Substitutions in a nanobody designed against a Bacteroidaceae TIR domain-containing protein

The target is a TIR domain-containing protein from Bacteroidaceae, with the sequence: MNIFVSYTTKDSEVTLHRLNEISIKLRQIGYVYIDIIHNNSQDKQKRVFEELDNSDVIILIISNNVYNSKWVIKEIERAYKQFTPIVPFTINEIINSKTETLYIKIHSLSEKYKQINHVLSIE

The starting nanobody, numbered sequentially along its chain, is: QVQLVESGGGLVQPGGSLRLSCAASRSILYLLSMGWYRQAPGKERESVASHLLFVITKYADSVKGRFTISRDNAKNTVYLQMNSLKPEDTAVYYCTTLSWGSNGPSWGQGTQVTVSS

Backbone model:
């Protein structure tokens, strides 16, 4: 499972240290891309969109300003157009969950997202 | 379970404006979708405006350019700004939300909007 993590550092609780903890936890479930950790390319925007386009799920880190980030907005819009599931978690929900429970919840929320997105797309 | 309280309906002249509010009992950051539906007497309920993840916005063709959906995360409230109102906009307006993990949408009680001379 290829996991793309969408987040904003506009919120003080979303730090590199906390994102590293998330990465360690999520690697127990699949391949993880977190831009601030994994993007060392010359064209950082191109790398972000390549990893997003190859992802099976977008994990959206919920924080007060998450929907006010221009990058998060672009990532949500792109994932929506490609029908990639977007599922929400707080930092603590990821870090404090047992791996099996987190895996089951990611899949359950992904299926619910697909059902709702299909209904909304019917116009 | 999310509880919704709608407000801001009323009687207004054609060309006027109203702002509907929908206050949620829980943080709106966890809502997958939030939207507004309306139902006129003798007609089926129709979608008016919706958000998915507060990024993807859709409007019915009949209200596009006149109505705007927005949010205030601090107040856990979603708004419908209705401008250039027409008699055809007369209906009961419902707020609806879908939370993550819920089995179906939550609905408000509805608020009456009447556009008449």
């Amino acid at each position: 499972m290829n996991i793309f993590v969408s987040y904003t550092t506009k919120d003080s609780e979303v730090t590199l240290h906390r994102l590293n903890e998330i990465s360690i936890k999520l690697r127990q479930i699949g391949y993880v891309y977190i831009d601030i950790i994994h993007n060392n390319s010359q064209d950082k925007q191109k790398r972000v969109f390549e990893e997003l386009d190859n992802s099976d799920v977008i994990i959206l880190i919920i924080s007060n300003n998450v929907y006010n980030s221009k990058w998060v907005i672009k990532e949500i819009e792109r994932a929506y157009k490609q029908f990639t599931p977007i599922v929400p978690f707080t930092i603590n929900e990821i870090i404090n969950s047992k791996t099996e429970t987190l895996y089951i919840k990611i899949h359950s929320l992904s299926e619910k997202y697909k059902q709702i997105n299909h209904v909304l797309s019917i116009e | 379970q999310v509880q919704l309280v709608e407000s801001g309906g009323g009687l207004v002249q054609p060309g006027g404006s109203l702002r509907l509010s929908c206050a949620a009992s829980r943080s709106i950051l966890y809502l997958l979708s939030m939207g507004w539906y309306r139902q006129a007497p003798g007609k089926e309920r129709e979608s008016v405006a919706s958000h998915l993840l507060f990024v993807i916005t859709k409007y019915a063709d009949s209200v596009k350019g006149r109505f705007t959906i927005s949010r205030d995360n601090a107040k856990n409230t979603v708004y419908l700004q209705m401008n250039s109102l027409k008699p055809e906009d007369t209906a009961v307006y419902y707020c609806t939300t879908l939370s993550w993990g819920s089995n179906g949408p939550s609905w408000g009680q509805g608020t009456q909007v009447t556009v008449s001379s």

All structures and effects described here are computed rather than measured by experiment.

The first mutant carries Y30N in CDR1, where the tyrosine rests against target I62 and T90. Predicted binding verdict, Y30N in the binder: steady. The asparagine makes no lasting contact with the target, which suggests that the ring it replaces contributes little. The starting design remains the baseline.

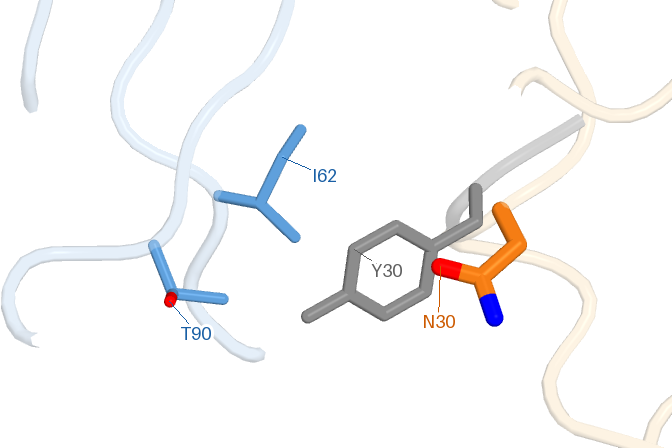
Y30N beside target I62 and T90, with the old side chain in gray, the new one in orange and target residues in blue. Only one of the repeated predictions is pictured each time, with dashes for its possible hydrogen bonds; only those that persist from model to model count as bonds in the text.

The next mutant combines L29F in CDR1 with L53N in CDR2. Binder L29 lies against target I62 and Y67, and binder L53 against target I86. This pair in the binder: likely a far poorer binder than the baseline. No reliable bound arrangement emerges. A bulky ring may not fit at 29, or a polar amide may be ill suited to the nonpolar surroundings of 53, but the two effects cannot be separated.

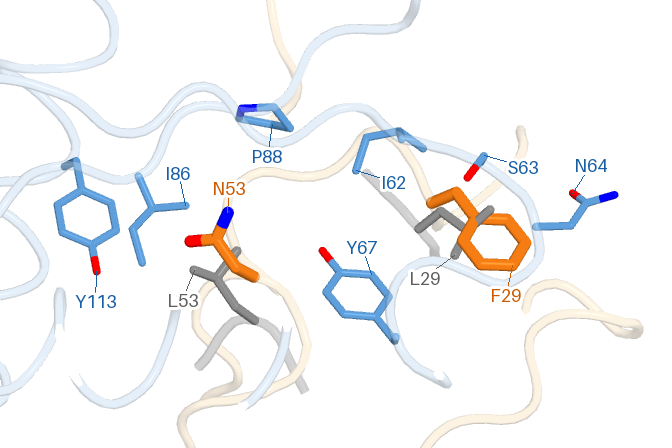
L29F and L53N with target residues including I62, Y67 and I86.

L29M and Y30T alter the CDR1 residues around target I62, while L52R replaces a CDR2 leucine touching target Y80 and L120. This variant, set against the baseline, is predicted to be a weaker binder of the target. M29 meets target N64 and Y67, T30 finds no stable partner, and R52 forms a salt bridge with target E123 and a hydrogen bond to the L120 backbone. However, position 52 leaves target Y80, and neighboring CDR2 residues lose target I86 and E77. The new polar bonds may not repay this lost packing.

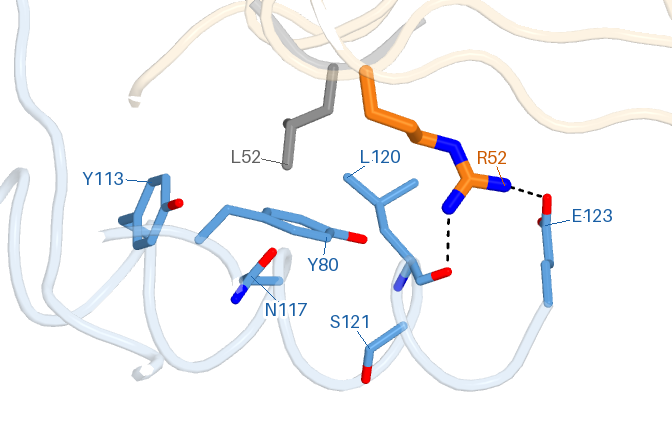
L52R with target residues including Y80, L120 and E123.

L32I, S33T and F54G are made together. Binder L32 sits on target Y113 and I116, S33 grazes target L120, and F54 leans on target Y67. Predicted binding verdict for these substitutions: steady. I32 trades target Y113 for K112, T33 stays marginal, and G54 has no persistent contact. Binder R71 loses its bond to the target Y67 backbone, but the backbones of binder S99 and W100 bond to target K112, so gains and losses may cancel. The baseline is unchanged.

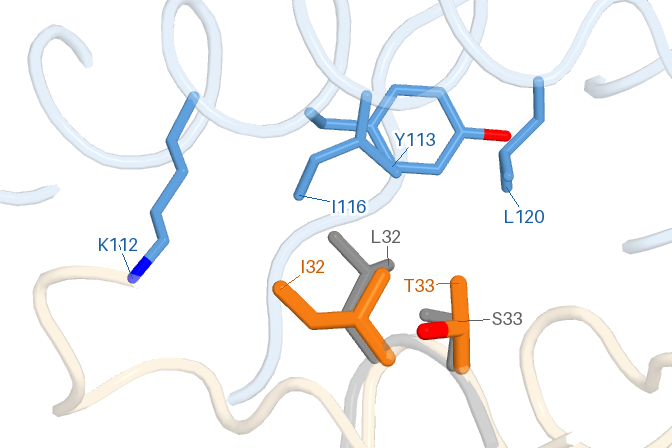
L32I and S33T with target K112, Y113, I116 and L120.

S33N changes the serine at the edge of target L120, and S102L changes a CDR3 serine whose backbone hydrogen-bonds to target K112. S33N with S102L in the binder: likely a much poorer binder than the baseline. The complex cannot be modelled with confidence, so there are no new contacts to explain the result. Either larger side chain could crowd the interface or disturb its loop.

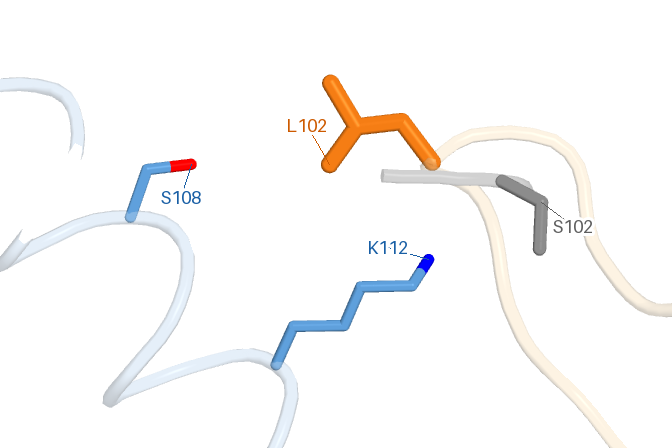
S102L with target S108 and K112.

F54L replaces only the CDR2 ring that lies on target Y67. The F54L variant, set against the baseline, is predicted to be a roughly equivalent binder. The leucine keeps this contact, binder V55 joins it, and the backbones of binder S99 and W100 bond to target K112. An aromatic ring therefore seems unnecessary here. The substitution is not carried forward.

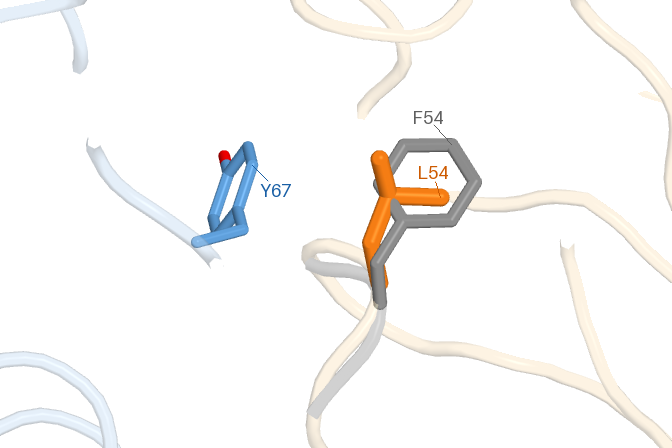
F54L with target Y67.

L52I and L53I exchange adjacent CDR2 leucines for their isomer. Binder L52 contacts target Y80 and L120, and binder L53 contacts target I86. Predicted binding verdict, L52I with L53I: greatly improved. I52 keeps its partners and adds target I116, while I53 reaches target Y67, I76 and Y113 as well as I86. Elsewhere, framework Y37 of the binder bonds to the target L120 backbone, and binder L98 moves from target I116 to V119. Since hydrophobicity hardly changes, shape is the likely cause: side chains branched close to the backbone may seat better among these helices. Neither substitution can be credited alone, and both enter the baseline.

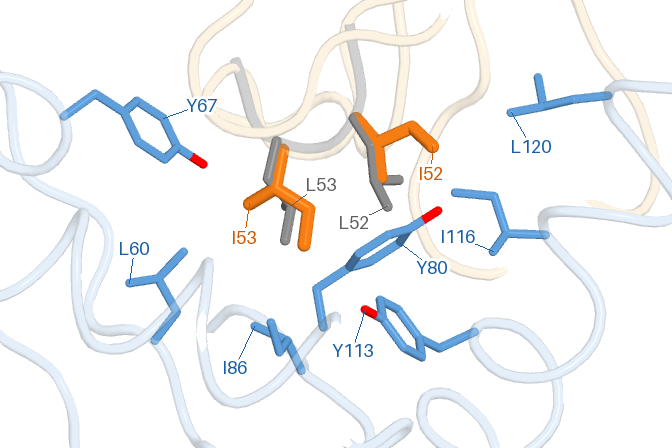
L52I and L53I with target residues including Y67, Y80, I86, Y113, I116 and L120.

S50L changes a CDR2 serine that has no consistent contact with the target. S50L in the binder: likely a better binder than the baseline. The leucine settles against target L120, although binder K58 loses its hydrogen bond to target Y80. The longer, nonpolar side chain probably covers hydrophobic surface that serine cannot reach. S50L joins the baseline.

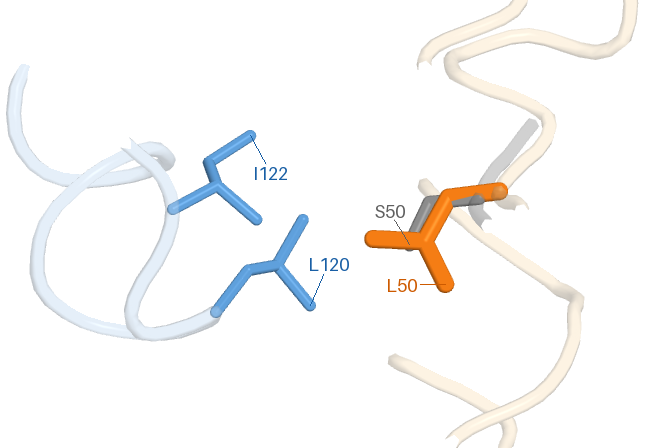
S50L with target L120 and I122.

The next mutant carries Y30G, W100Y and G101T. Binder Y30 touches target I62 and T90; in CDR3, W100 lies across target I86, V87, P88 and Y113, and G101 skims target L109 and K112. This variant, set against the baseline, is predicted to be a stronger binder. Y100 keeps the partners of the tryptophan, adds target L109 and K112, and hydrogen-bonds to the target I86 backbone. The G30 backbone bonds to target Y67 in place of binder L29, binder R71 engages target Y67 and N68 more fully, and T101 remains peripheral. Tyrosine plausibly helps by pairing a flat nonpolar face with a polar tip, though this mutant does not isolate it. All three substitutions are carried forward.

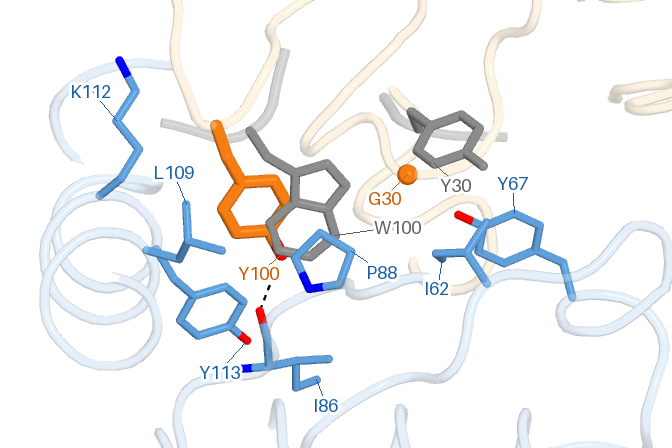
W100Y and Y30G with target residues including I62, Y67, I86, P88 and Y113.

L32G, S33E and F54I are then combined. In the baseline, binder L32 covers target Y113 and I116, S33 rests on target L120, and F54 on target Y67. Predicted binding verdict for this mutant: greatly worsened. No dependable model of the complex results. Removing the side chain at 32 and placing a charge beside a target leucine could each undermine a hydrophobic patch, and a role for F54I cannot be excluded.

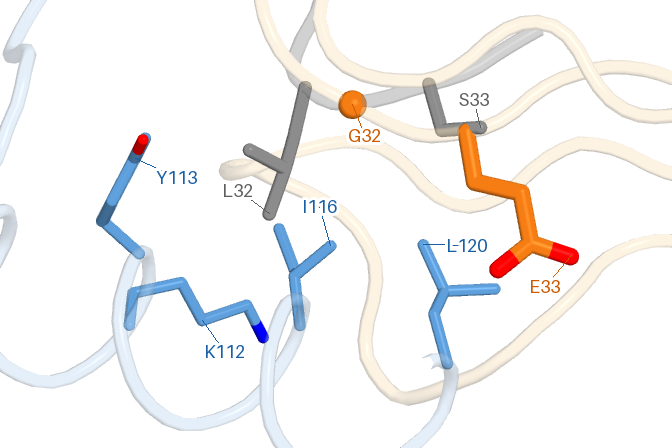
L32G and S33E with target K112, Y113, I116 and L120.

S33Y, I53L and Y100D alter, respectively, the contact with target L120, the contacts with target I76 and Y113, and the ring bonded to the target I86 backbone. This set in the binder: likely a far poorer binder than the baseline. D100 gives up that bond and most of the packing, and lies near the like charge of target E93. L53 touches only target I86. Y33 meets target I116 and L120, but binder L32 leaves target Y113 and I116. Lost nonpolar contact and charge repulsion probably combine, in unknown proportions.

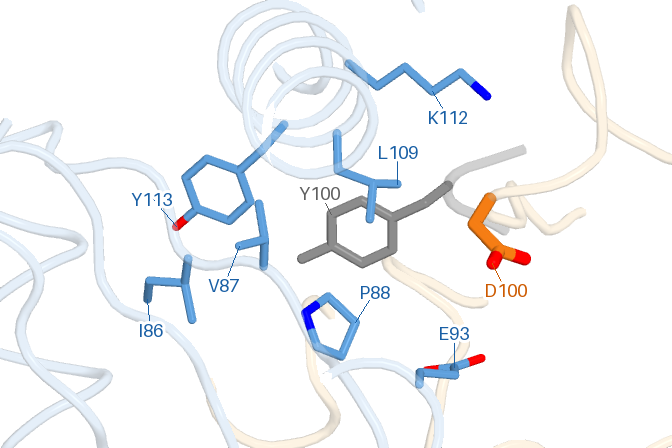
Y100D with target residues including I86, P88, E93 and Y113.

Y100W alone restores the original residue where tyrosine spans the target strand at I86 to P88 and the helix bearing L109, K112 and Y113. The Y100W variant, set against the baseline, is predicted to be a weaker binder. Tryptophan still covers target V87, P88, L109 and Y113, but loses K112 and I86, including the backbone hydrogen bond. Binder G30 also loses its bond to target Y67. This single change isolates a preference for tyrosine, probably owing to its hydroxyl and narrower ring.

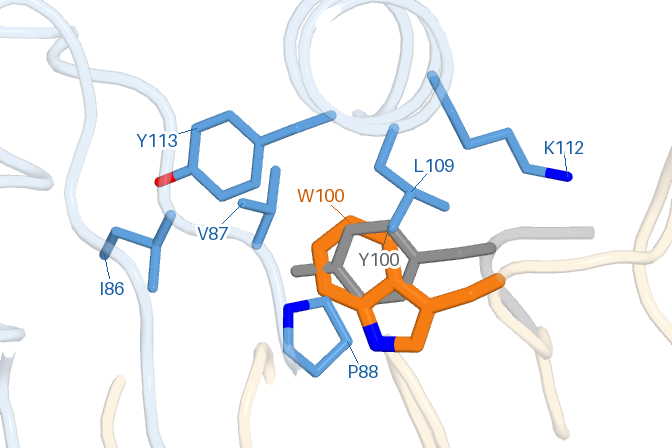
Y100W with target I86, V87, P88, L109, K112 and Y113.

T101Y enlarges a CDR3 residue that only brushes target K105 and L109. Predicted binding verdict, T101Y in the binder: steady. The ring now lies against both and binder L50 gains target I122, but binder Y100 loses target Y113. Added contact at the rim may be offset by this loss nearer the center. The baseline keeps T101.

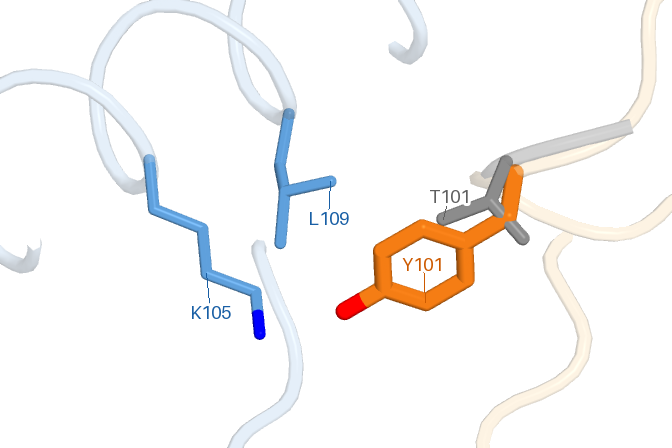
T101Y with target K105 and L109.

F54T, V55I and L98I replace the binder residues that contact target Y67, target I73 and I76, and target V119, respectively. These substitutions in the binder: likely a poorer binder than the baseline. T54 stays on target Y67, I55 adds target Y67 and E77, and I98 shifts to target I116. Meanwhile, binder Y37 and L50 both lose target L120, and binder L32 exchanges target Y113 for K112. Those losses may outweigh the local gains, but cannot be traced to one substitution.

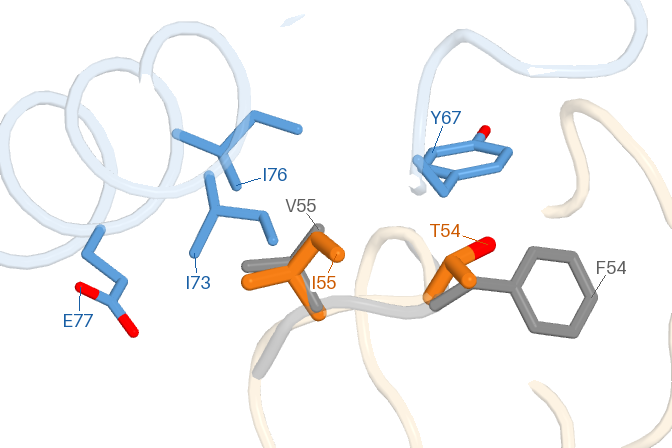
V55I and F54T with target Y67, I73, I76 and E77.

T101V swaps the hydroxyl for a methyl group on the threonine bordering target K105 and L109. The T101V variant, set against the baseline, is predicted to be about an equivalent binder. Valine makes only glancing contact with target L109 and K112, consistent with a tolerant edge position. It is not carried forward.

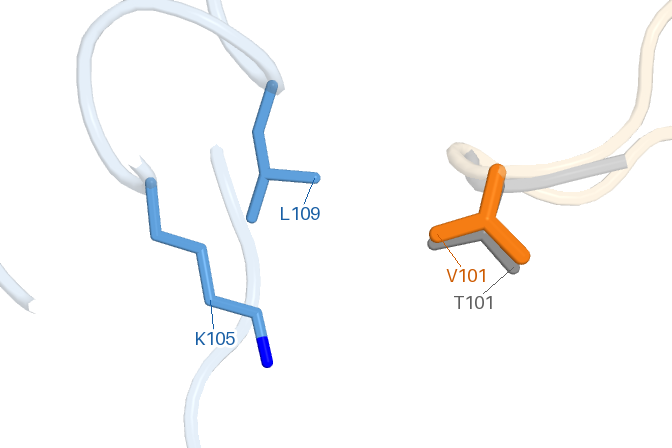
T101V with target K105 and L109.

F54G and Y100W together replace the ring on target Y67 and the tyrosine bonded to the target I86 backbone. Predicted binding verdict, F54G with Y100W: greatly worsened. W100 again lacks that bond, G54 scarcely reaches target Y67, and binder G30 and R71 lose their hydrogen bonds around target Y67 and N68. The drop exceeds that for Y100W alone, suggesting that F54 helps secure this region. Glycine is tolerated at 54 in the earlier mutant with L32I and S33T, so its cost appears to depend on context.

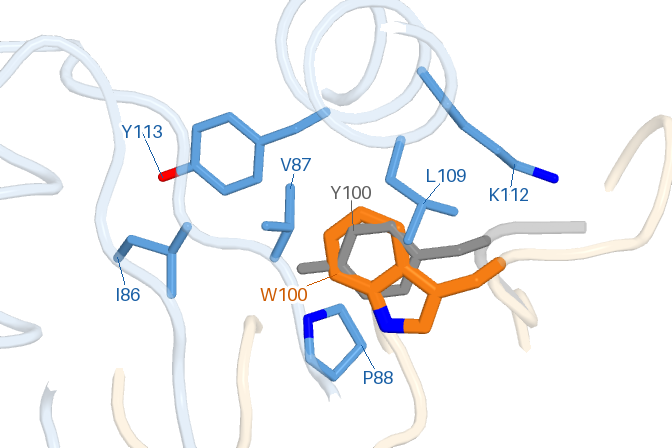
Y100W, from the mutant also carrying F54G, with target residues including I86, P88, L109 and Y113.

The best design carries Y30G, S50L, L52I, L53I, W100Y and G101T, and is predicted to bind far better than the starting nanobody, with a confidently modelled interface. Its sequence is: QVQLVESGGGLVQPGGSLRLSCAASRSILGLLSMGWYRQAPGKERESVALHIIFVITKYADSVKGRFTISRDNAKNTVYLQMNSLKPEDTAVYYCTTLSYTSNGPSWGQGTQVTVSS

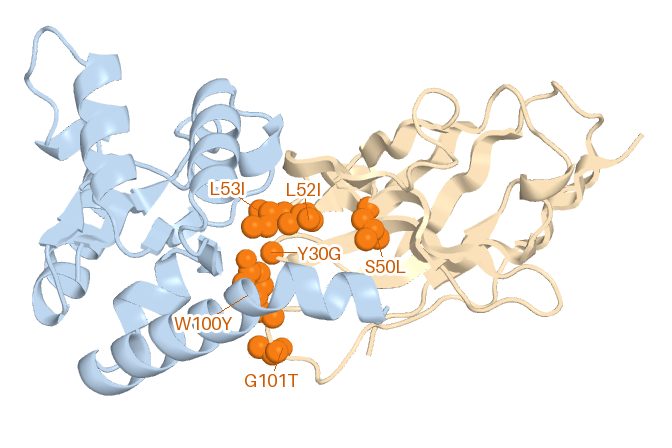
The final complex, with the target in pale blue, the binder in pale orange and side chains that differ from the start as orange spheres.

Against this target, the predictions favor a closely fitted hydrophobic surface supported by hydrogen bonds to the target backbone. Isoleucines at binder positions 52 and 53 suit the helical surface formed by target I76, Y80, Y113 and I116, and leucine at 50 covers target L120. Position 100 is best served, among the residues tried, by tyrosine, which packs between target P88 and Y113 while bonding to the I86 backbone. Nonpolar side chains at 29, 32, 54, 55, 56 and 98 complete the contact, and framework Y37 and R71 bond to the backbone at target L120 and Y67, respectively. Positions 30 and 101 appear to need no large side chain.

The predictions disfavor tryptophan at 100, especially with glycine at 54. With less certainty, because these changes occur only alongside others, they also argue against polar or charged residues at 52 and 53, aspartate at 100 near target E93, loss of the side chain at 32, and anything larger than threonine at 33.